# A helical minibinder against flagellar operon protein YvyF

The target is flagellar operon protein YvyF from Syntrophomonadaceae, possibly a single domain of it: MNANLKNCPQCGRLFSPGSRNICNRCLEKEEEEYMTVRRYVRDHPGASIFEASEETGVEEEKIMQFIRDGRLVTRGFKGVLQCEGCGKPINNGRFCDDCINERNNAIYGAARQPKPQPEPDRKPPSVGKRSERMHVRD

The starting design is an 85-residue minibinder: SYMLKYYDKYKDLFKRKSPELFKRLEELVEQYEKRMEIIKEKEELYKKNGELDDDARINLKIAEFRAEDAFDNKFDELLEEVEAQ

In silico complex, binder last:
Amino acid sequence: MNANLKNCPQCGRLFSPGSRNICNRCLEKEEEEYMTVRRYVRDHPGASIFEASEETGVEEEKIMQFIRDGRLVTRGFKGVLQCEGCGKPINNGRFCDDCINERNNAIYGAARQPKPQPEPDRKPPSVGKRSERMHVRD
Amino acid sequence: SYMLKYYDKYKDLFKRKSPELFKRLEELVEQYEKRMEIIKEKEELYKKNGELDDDARINLKIAEFRAEDAFDNKFDELLEEVEAQ
């Protein structure tokens, strides 16, 4: 009995989804694409997303998704993402730890002390800019 | 395979810089080989039972890709550690 079938959003085939949202054929293709990109980037350190896409035939948006999912933790792609809260480079996700901590601190309010994380890779864009806005403004 | 080529390329670097990291690399290769053997055993069982259809082949291939991914992720961590020494 074919109860609980749905159409795969990528290829349209009927499949039994279980915990997945694409069929196993599309999943196999996605895993193969991922491994192809990973092998390319390992063999070509410093390759851009555009270069990897052109050479492997995998779409840039798919490569970006692999990076966001934390799957492409290679030297070539470290820092390619930017935090949506402050713009500093991150390795996965959408927000850096500092912005996550600020959201958590705002939720709890209170006398929580911020953790000191001044590291050389962080440059607040306050010099030469009127930081009087301070972005406490939203 | 691609993974063995990378092991051969870097094993002397590991041996020279850190016997501890080289041992962890050897353990990682052994874990990968065991995982691939389990996949091969499943394939043989499916063949024996007449159950190796297209769906089973696809799922076995996905498992192979995931085994390689797990190896690659840990290998990259070890490589960064050895190069930092």

The site is a mostly helical surface of the target. It runs from Asn24 and Arg25, through an acidic patch of Glu28, Glu31 and Glu32, past Tyr34 and Met35, to a basic cluster of Arg38, Arg39 and Arg42. The binder lays helix 3 along this stretch, with Ile58 and Ile62 near the Asn24 end, Phe65 in the middle and several carboxylates facing the arginines. Helix 1 adds Tyr2 and Tyr6 beside the basic cluster.

All structures and outcomes here are computational, so any gain, loss or retention of binding is predicted rather than measured. Each mutant is built on, and compared with, the reference: the best design so far, initially the starting one.

## The basic cluster and the middle of the site

The first mutant has aspartate in place of binder Asn73, which hydrogen-bonds to target Arg38. It ranks far worse, and no reliable binding pose emerges. A carboxylate beside an arginine looks attractive, but the binder already surrounds Arg38 with Asp69, Asp72 and Asp76. Another negative charge may crowd that group, where a neutral amide can bond without repelling its neighbours.

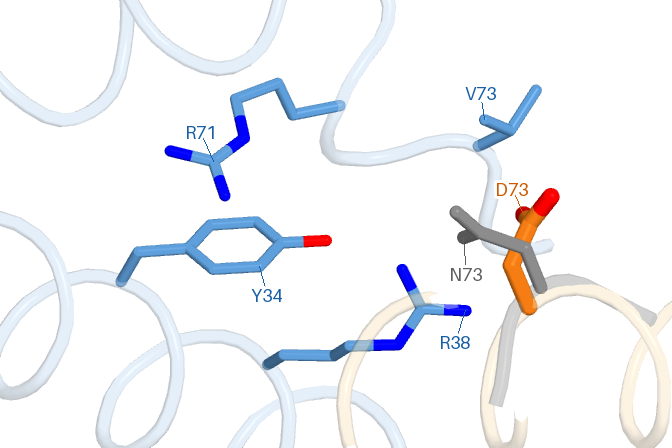
Aspartate in place of Asn73, laid onto the reference pose near target Tyr34, Arg38 and Arg71, with the old side chain gray, the new one orange and target residues blue. Only one of the repeated predictions is pictured each time, with dashes for its possible hydrogen bonds; some don't hold up in repeat predictions, and the text doesn't count them.

Binder Tyr2 rests against target Arg39 and Arg42 and hydrogen-bonds to Asp43. With serine in its place, the modelled interaction gets weaker. The serine keeps no lasting contact with the target, and the binder shifts. Serine retains a hydroxyl, but probably lacks both the reach and the flat surface that let tyrosine lie against arginine side chains.

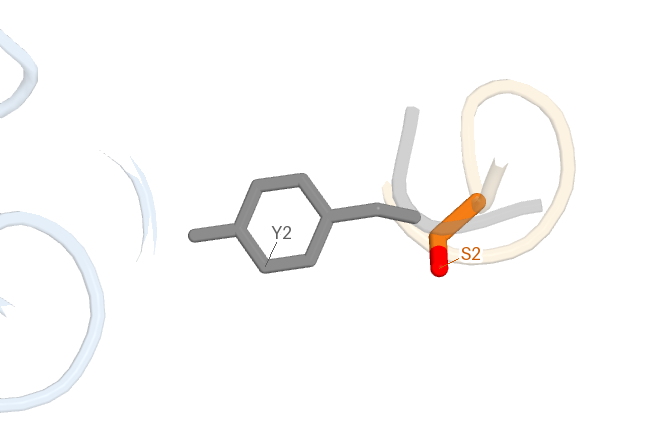
Serine in place of Tyr2, with the old binder laid onto the new pose and no target residue near enough to be drawn.

Three substitutions come together next: phenylalanine in place of Tyr6, tyrosine in place of Asp55 and tryptophan in place of Glu80. Tyr6 lies against target Arg42, while Asp55 and Glu80 only graze target Asn24 and Arg75, respectively. This mutant ranks worse. Phe6 still covers Arg42, Tyr55 remains marginal and Trp80 finds no steady partner. Binder Arg57 gains a salt bridge to target Glu28, but Ile62 loses its packing on target Asn24 and Glu28, and Asp69 its bridge to target Arg71. The new rings seem to add little, though the loss cannot be assigned to any one of them.

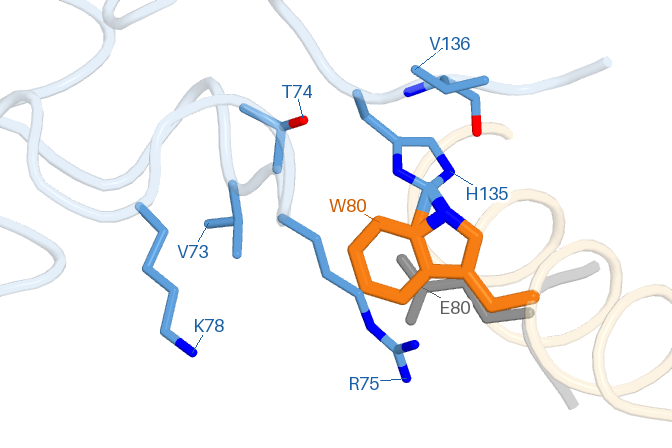
Tryptophan in place of Glu80, with target residues including Val73, Thr74, Arg75 and Lys78.

Binder Phe65 covers target Glu31, Glu32 and Met35. Putting glycine in its place makes the modelled interaction much weaker. Gly65 only brushes Met35 and Arg38, and the pose moves. Binder Lys5 and Lys61 find salt bridges to target Asp43 and Glu32, but the hydrogen bonds from Tyr2 and Asn59 go, as does Ile58's contact with target Arg25. Glycine likely leaves a gap over the methionine and the glutamates' nonpolar stems, and it is also a poor helix former.

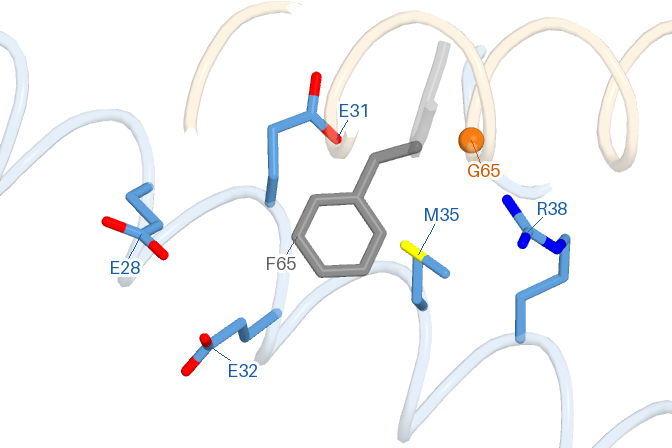
Glycine in place of Phe65, opposite target Glu31, Glu32 and Met35.

Asparagine in place of Asp72 alters a residue that forms salt bridges with target Arg38 and Arg42, and also meets Arg38 through packing and a backbone hydrogen bond. The mutant ranks far below the reference, with no dependable pose. A plausible reading is that asparagine gives up the ionic attraction and offers nothing in exchange, being just as small and still polar.

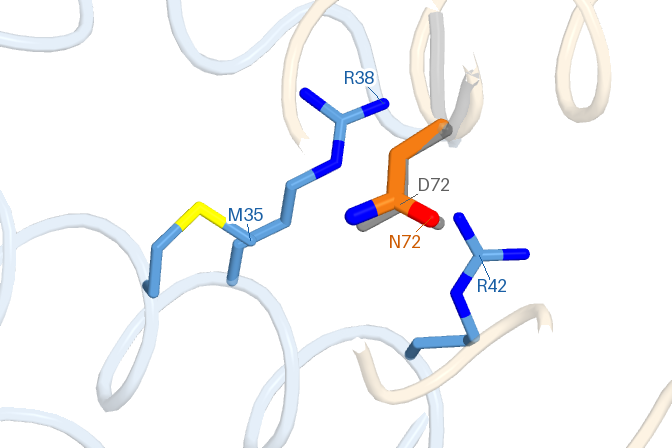
Asparagine in place of Asp72, laid onto the reference pose beside target Met35, Arg38 and Arg42.

Another mutant has glutamate in place of Asn73, again changing a hydrogen-bond partner of target Arg38. The modelled interaction weakens, though less than with aspartate. Glu73 hardly reaches Arg38. Binder Asp72 gains packing on target Arg42, but Ile62 slips off target Asn24 and Glu28, and Asp69 loses target Arg71. Both acids fare worse than the amide, which suggests that extra negative charge is unwelcome at this position.

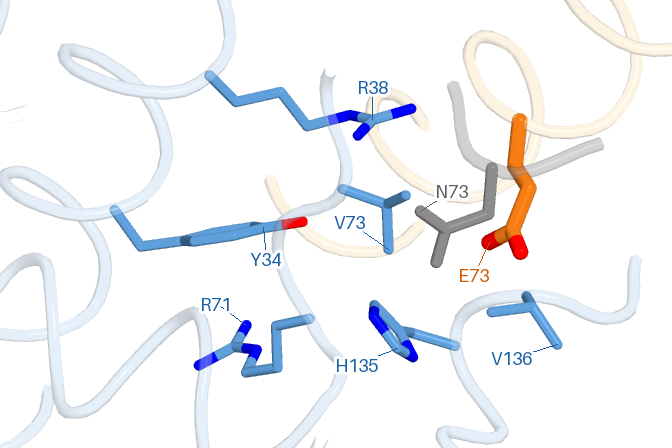
Glutamate in place of Asn73, near target Tyr34, Arg38 and Arg71.

## Along helix 3 and its flanks

The next mutant combines proline in place of Tyr7, glutamate in place of Asp54 and leucine in place of Glu83. Of the old residues, only Asp54 comes near the target, skimming Arg25. The combination ranks worse. The longer Glu54 does form a salt bridge with Arg25, while Pro7 and Leu83 stay out of contact, so the contacts do not explain the decline. Proline may disturb helix 1, but it is not tested alone.

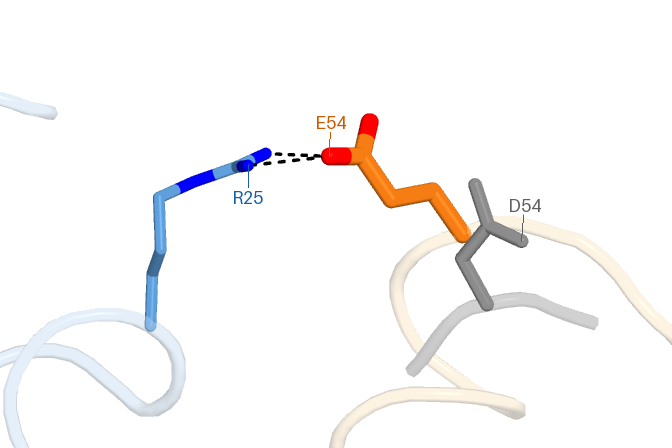
Glutamate in place of Asp54, beside target Arg25.

Binder Arg66 makes only glancing contact with target Leu27 and Glu31. Lysine in its place leaves the modelled interaction much weaker. Lys66 has no stable target contact and the binder moves, losing Tyr2's packing on target Arg42, Ile62's on target Asn24 and Asp69's bridge to target Arg71. Since the charge is unchanged, arginine's length or broad guanidinium group may help seat the helix, although its slight contacts hardly account for so large an effect.

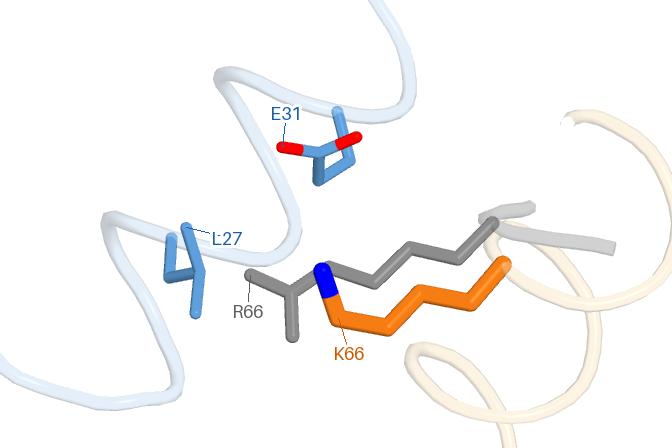
Lysine in place of Arg66, near target Leu27 and Glu31.

Histidine in place of Glu68 comes with valine in place of Leu79 and proline in place of Glu80. Glu68 lies on target Met35 and pairs with Arg39; Leu79 has no regular target contact, and Glu80 just reaches target Arg75. The ranking is far worse, and the model settles on no trustworthy pose. Removing the acid opposite Arg39 could be responsible, as could straining helix 3 with a proline and a β-branched valine.

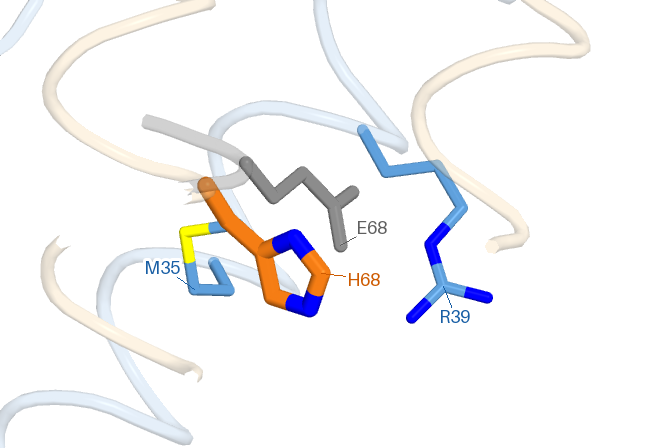
Histidine in place of Glu68, with target Met35 and Arg39.

Leucine in place of Asp55 changes a residue at the fringe of target Asn24. This mutant ranks much worse and cannot be placed reliably on the target. So faint a contact does not explain the result. Aspartate near the start of a helix often stabilizes its first turn, and that may be its role here.

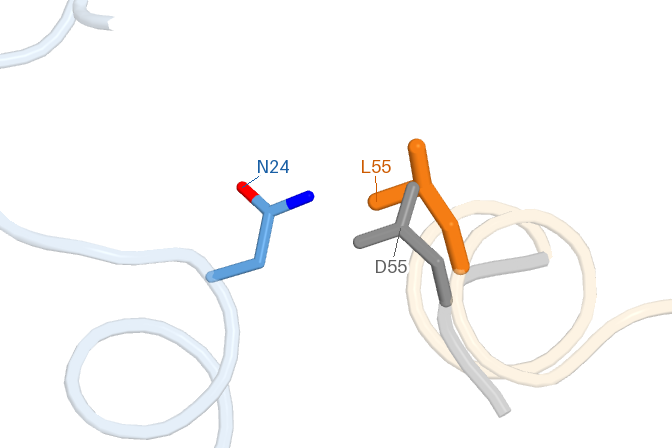
Leucine in place of Asp55, near target Asn24.

One mutant has glutamine in place of both Tyr2 and Tyr6, plus tyrosine in place of Glu80. The original tyrosines together cover target Arg39 and Arg42, with Tyr2 bonding to Asp43, while Glu80 is at the edge of target Arg75. The modelled interaction becomes far weaker, with no convincing pose. Losing both rings plausibly loosens helix 1 from the arginines, in line with the serine result, but the three effects cannot be separated.

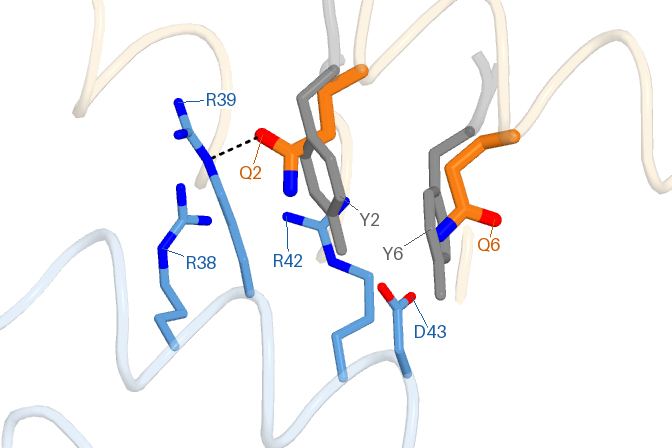
Glutamine in place of Tyr2 and Tyr6, with target Arg38, Arg39, Arg42 and Asp43.

Glutamate in place of Asp55 keeps the charge of that marginal neighbour of target Asn24 and adds a methylene. It ranks far worse, again without a reliable pose. Charge alone therefore seems insufficient, and aspartate's short geometry may matter. The earlier mutant containing Tyr55 declines less, however, so the cause remains uncertain.

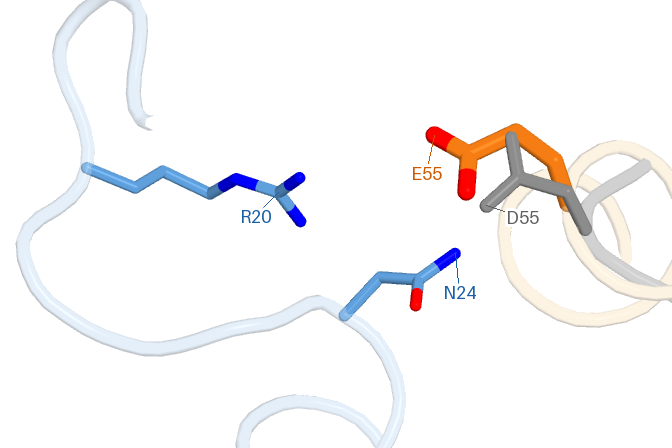
Glutamate in place of Asp55, laid onto the reference pose near target Arg20 and Asn24.

## The acidic patch and its neighbours

Binder Lys61 lies against target Glu28. With arginine in its place, the modelled interaction gets stronger, and this mutant becomes the reference. Arg61 keeps the packing and forms salt bridges with both Glu28 and Glu32. These glutamates are one helical turn apart, and the long side chain with its wide charged tip can probably span them more readily than lysine can.

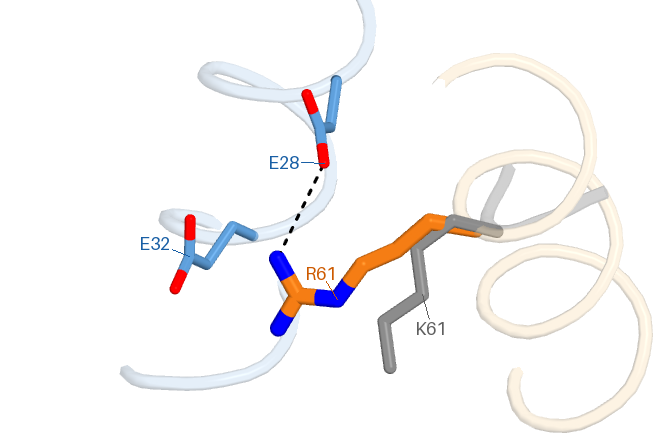
Arginine in place of Lys61, with target Glu28 and Glu32.

With Arg61 carried forward, the next mutant has leucine in place of Phe65, phenylalanine in place of Glu68 and asparagine in place of Asp76. Phe65 covers target Glu31, Glu32 and Met35, Glu68 engages target Met35 and Arg39, and Asp76 pairs with target Arg42. It ranks worse than the new reference. Leu65 covers the same residues and Phe68 still touches Met35, but the salt bridges to Arg39 and Arg42 from positions 68 and 76 disappear. Binder Tyr6 also loses a hydrogen bond to target Asp43, and Arg61 its bridge to target Glu28. Removing two acids from the basic cluster is the likeliest cost, though neither is isolated.

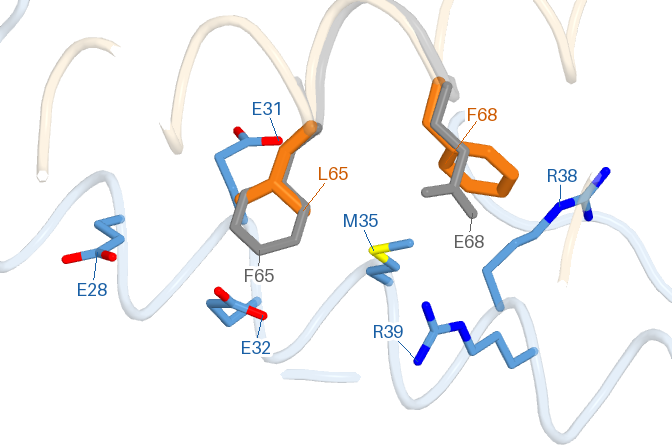
Leucine in place of Phe65 and phenylalanine in place of Glu68, with target Glu31, Glu32, Met35 and Arg39.

Asparagine in place of Arg61, lysine in place of Glu68 and alanine in place of Phe75 form another combination. Arg61 bridges target Glu28 and Glu32, Glu68 contacts target Met35 and Arg39, and Phe75 lightly touches target Arg42. The modelled interaction is far weaker, and no credible pose is found. The mutant drops a positive charge opposite the acidic patch and adds one opposite Arg39, so charge mismatch is a reasonable suspect. Losing the ring at position 75 may contribute.

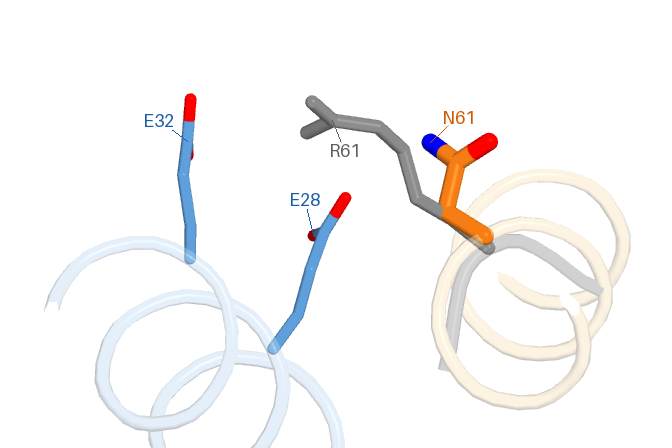
Asparagine in place of Arg61, laid onto the reference pose beside target Glu28 and Glu32.

Phenylalanine in place of Tyr2 is joined by valine in place of Phe65 and arginine in place of Glu68. In the reference, Tyr2 leans on target Arg39, Glu68 pairs with that arginine and touches Met35, and Phe65 covers the middle of the site. This mutant ranks far worse and has no well-defined pose. Arg68 would face a like charge, and valine may be too short to fill the centre, but the individual costs are unknown.

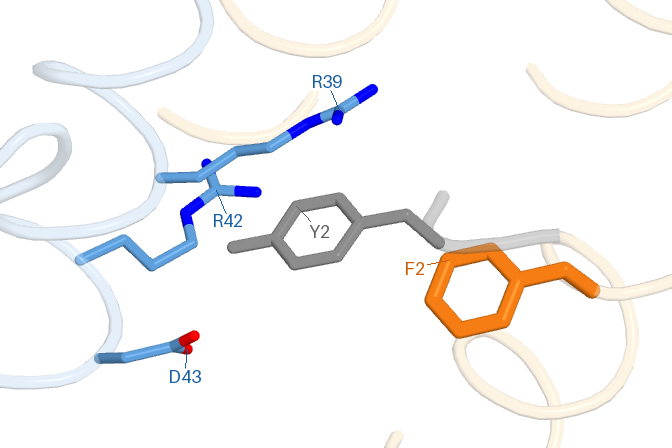
Phenylalanine in place of Tyr2, laid onto the reference pose near target Arg39, Arg42 and Asp43.

The next mutant has glutamate in place of Asp54 and leucine in place of both Phe65 and Asp72. Asp54 skims target Arg25, Phe65 covers target Glu31, Glu32 and Met35, and Asp72 lies on target Arg38 while bridging it and Arg42. The modelled interaction gets stronger, making this the reference. Glu54 pairs with Arg25, Leu65 preserves the central packing, and Leu72 rests on Arg38 without the salt bridges. Binder Asp69 gains contact with target Met35, and Phe75 with Arg42. Against that, Asp69 loses target Arg71, and Arg61 loses its bridge to target Glu28 and comes close to the like-charged Arg39. Unlike asparagine, leucine may repay the lost charge with nonpolar contact along Arg38 and a better helix. No substitution can take sole credit, and Glu54 and Leu65 each also appear in a mutant that ranks worse.

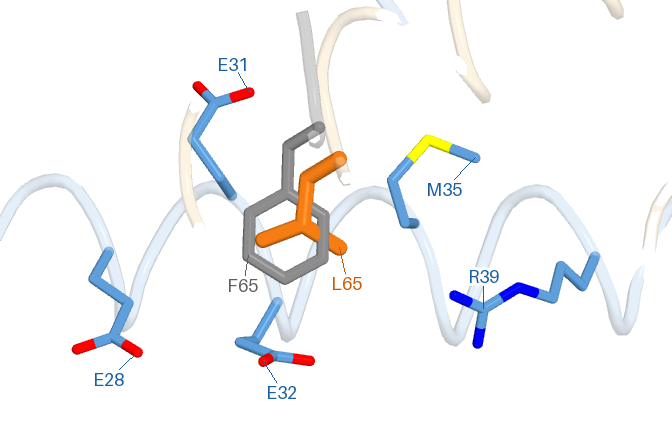
Leucine in place of Phe65, with target Glu28, Glu31, Glu32, Met35 and Arg39.

## What this target wants

The best design overall carries Glu54, Arg61, Leu65 and Leu72. It ranks better than the starting design, and its interface is predicted with confidence.

Its sequence is: SYMLKYYDKYKDLFKRKSPELFKRLEELVEQYEKRMEIIKEKEELYKKNGELDEDARINLRIAELRAEDAFLNKFDELLEEVEAQ

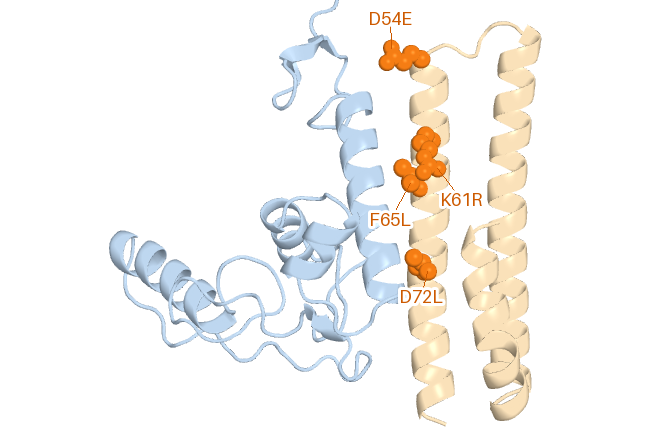
The whole final complex, with the target pale blue, the binder pale orange and side chains that differ from the start as orange spheres.

The predictions favor a helix whose charges complement each section of the site. Arginine at binder position 61, facing the target's acidic patch, is the only improvement isolated by a single substitution. Acids at 68, 69 and 76 meet target Arg38, Arg39 and Arg42, with neutral Asn73 beside them. At the ends, Glu54 and Glu80 reach target Arg25 and Arg75, though their separate value is unproven.

The models also favor substantial nonpolar side chains along the interface. Position 65 takes leucine or phenylalanine over target Met35, and position 72 takes aspartate or, in the final combination, leucine against target Arg38. Tyrosines at 2 and 6 and Phe75 cover target Arg39 and Arg42. Ile58, Asn59 and Ile62 sit at the Asn24 end of the site but are never varied.

The predictions argue against glycine at 65, serine at 2, asparagine at 72 and an acid at 73. Positive charge at 68 and proline within the helices also look unfavorable, on evidence from combined substitutions only. Asp55 and Arg66 are best kept: they scarcely touch the target, yet even conservative replacements sharply weaken the modelled interaction.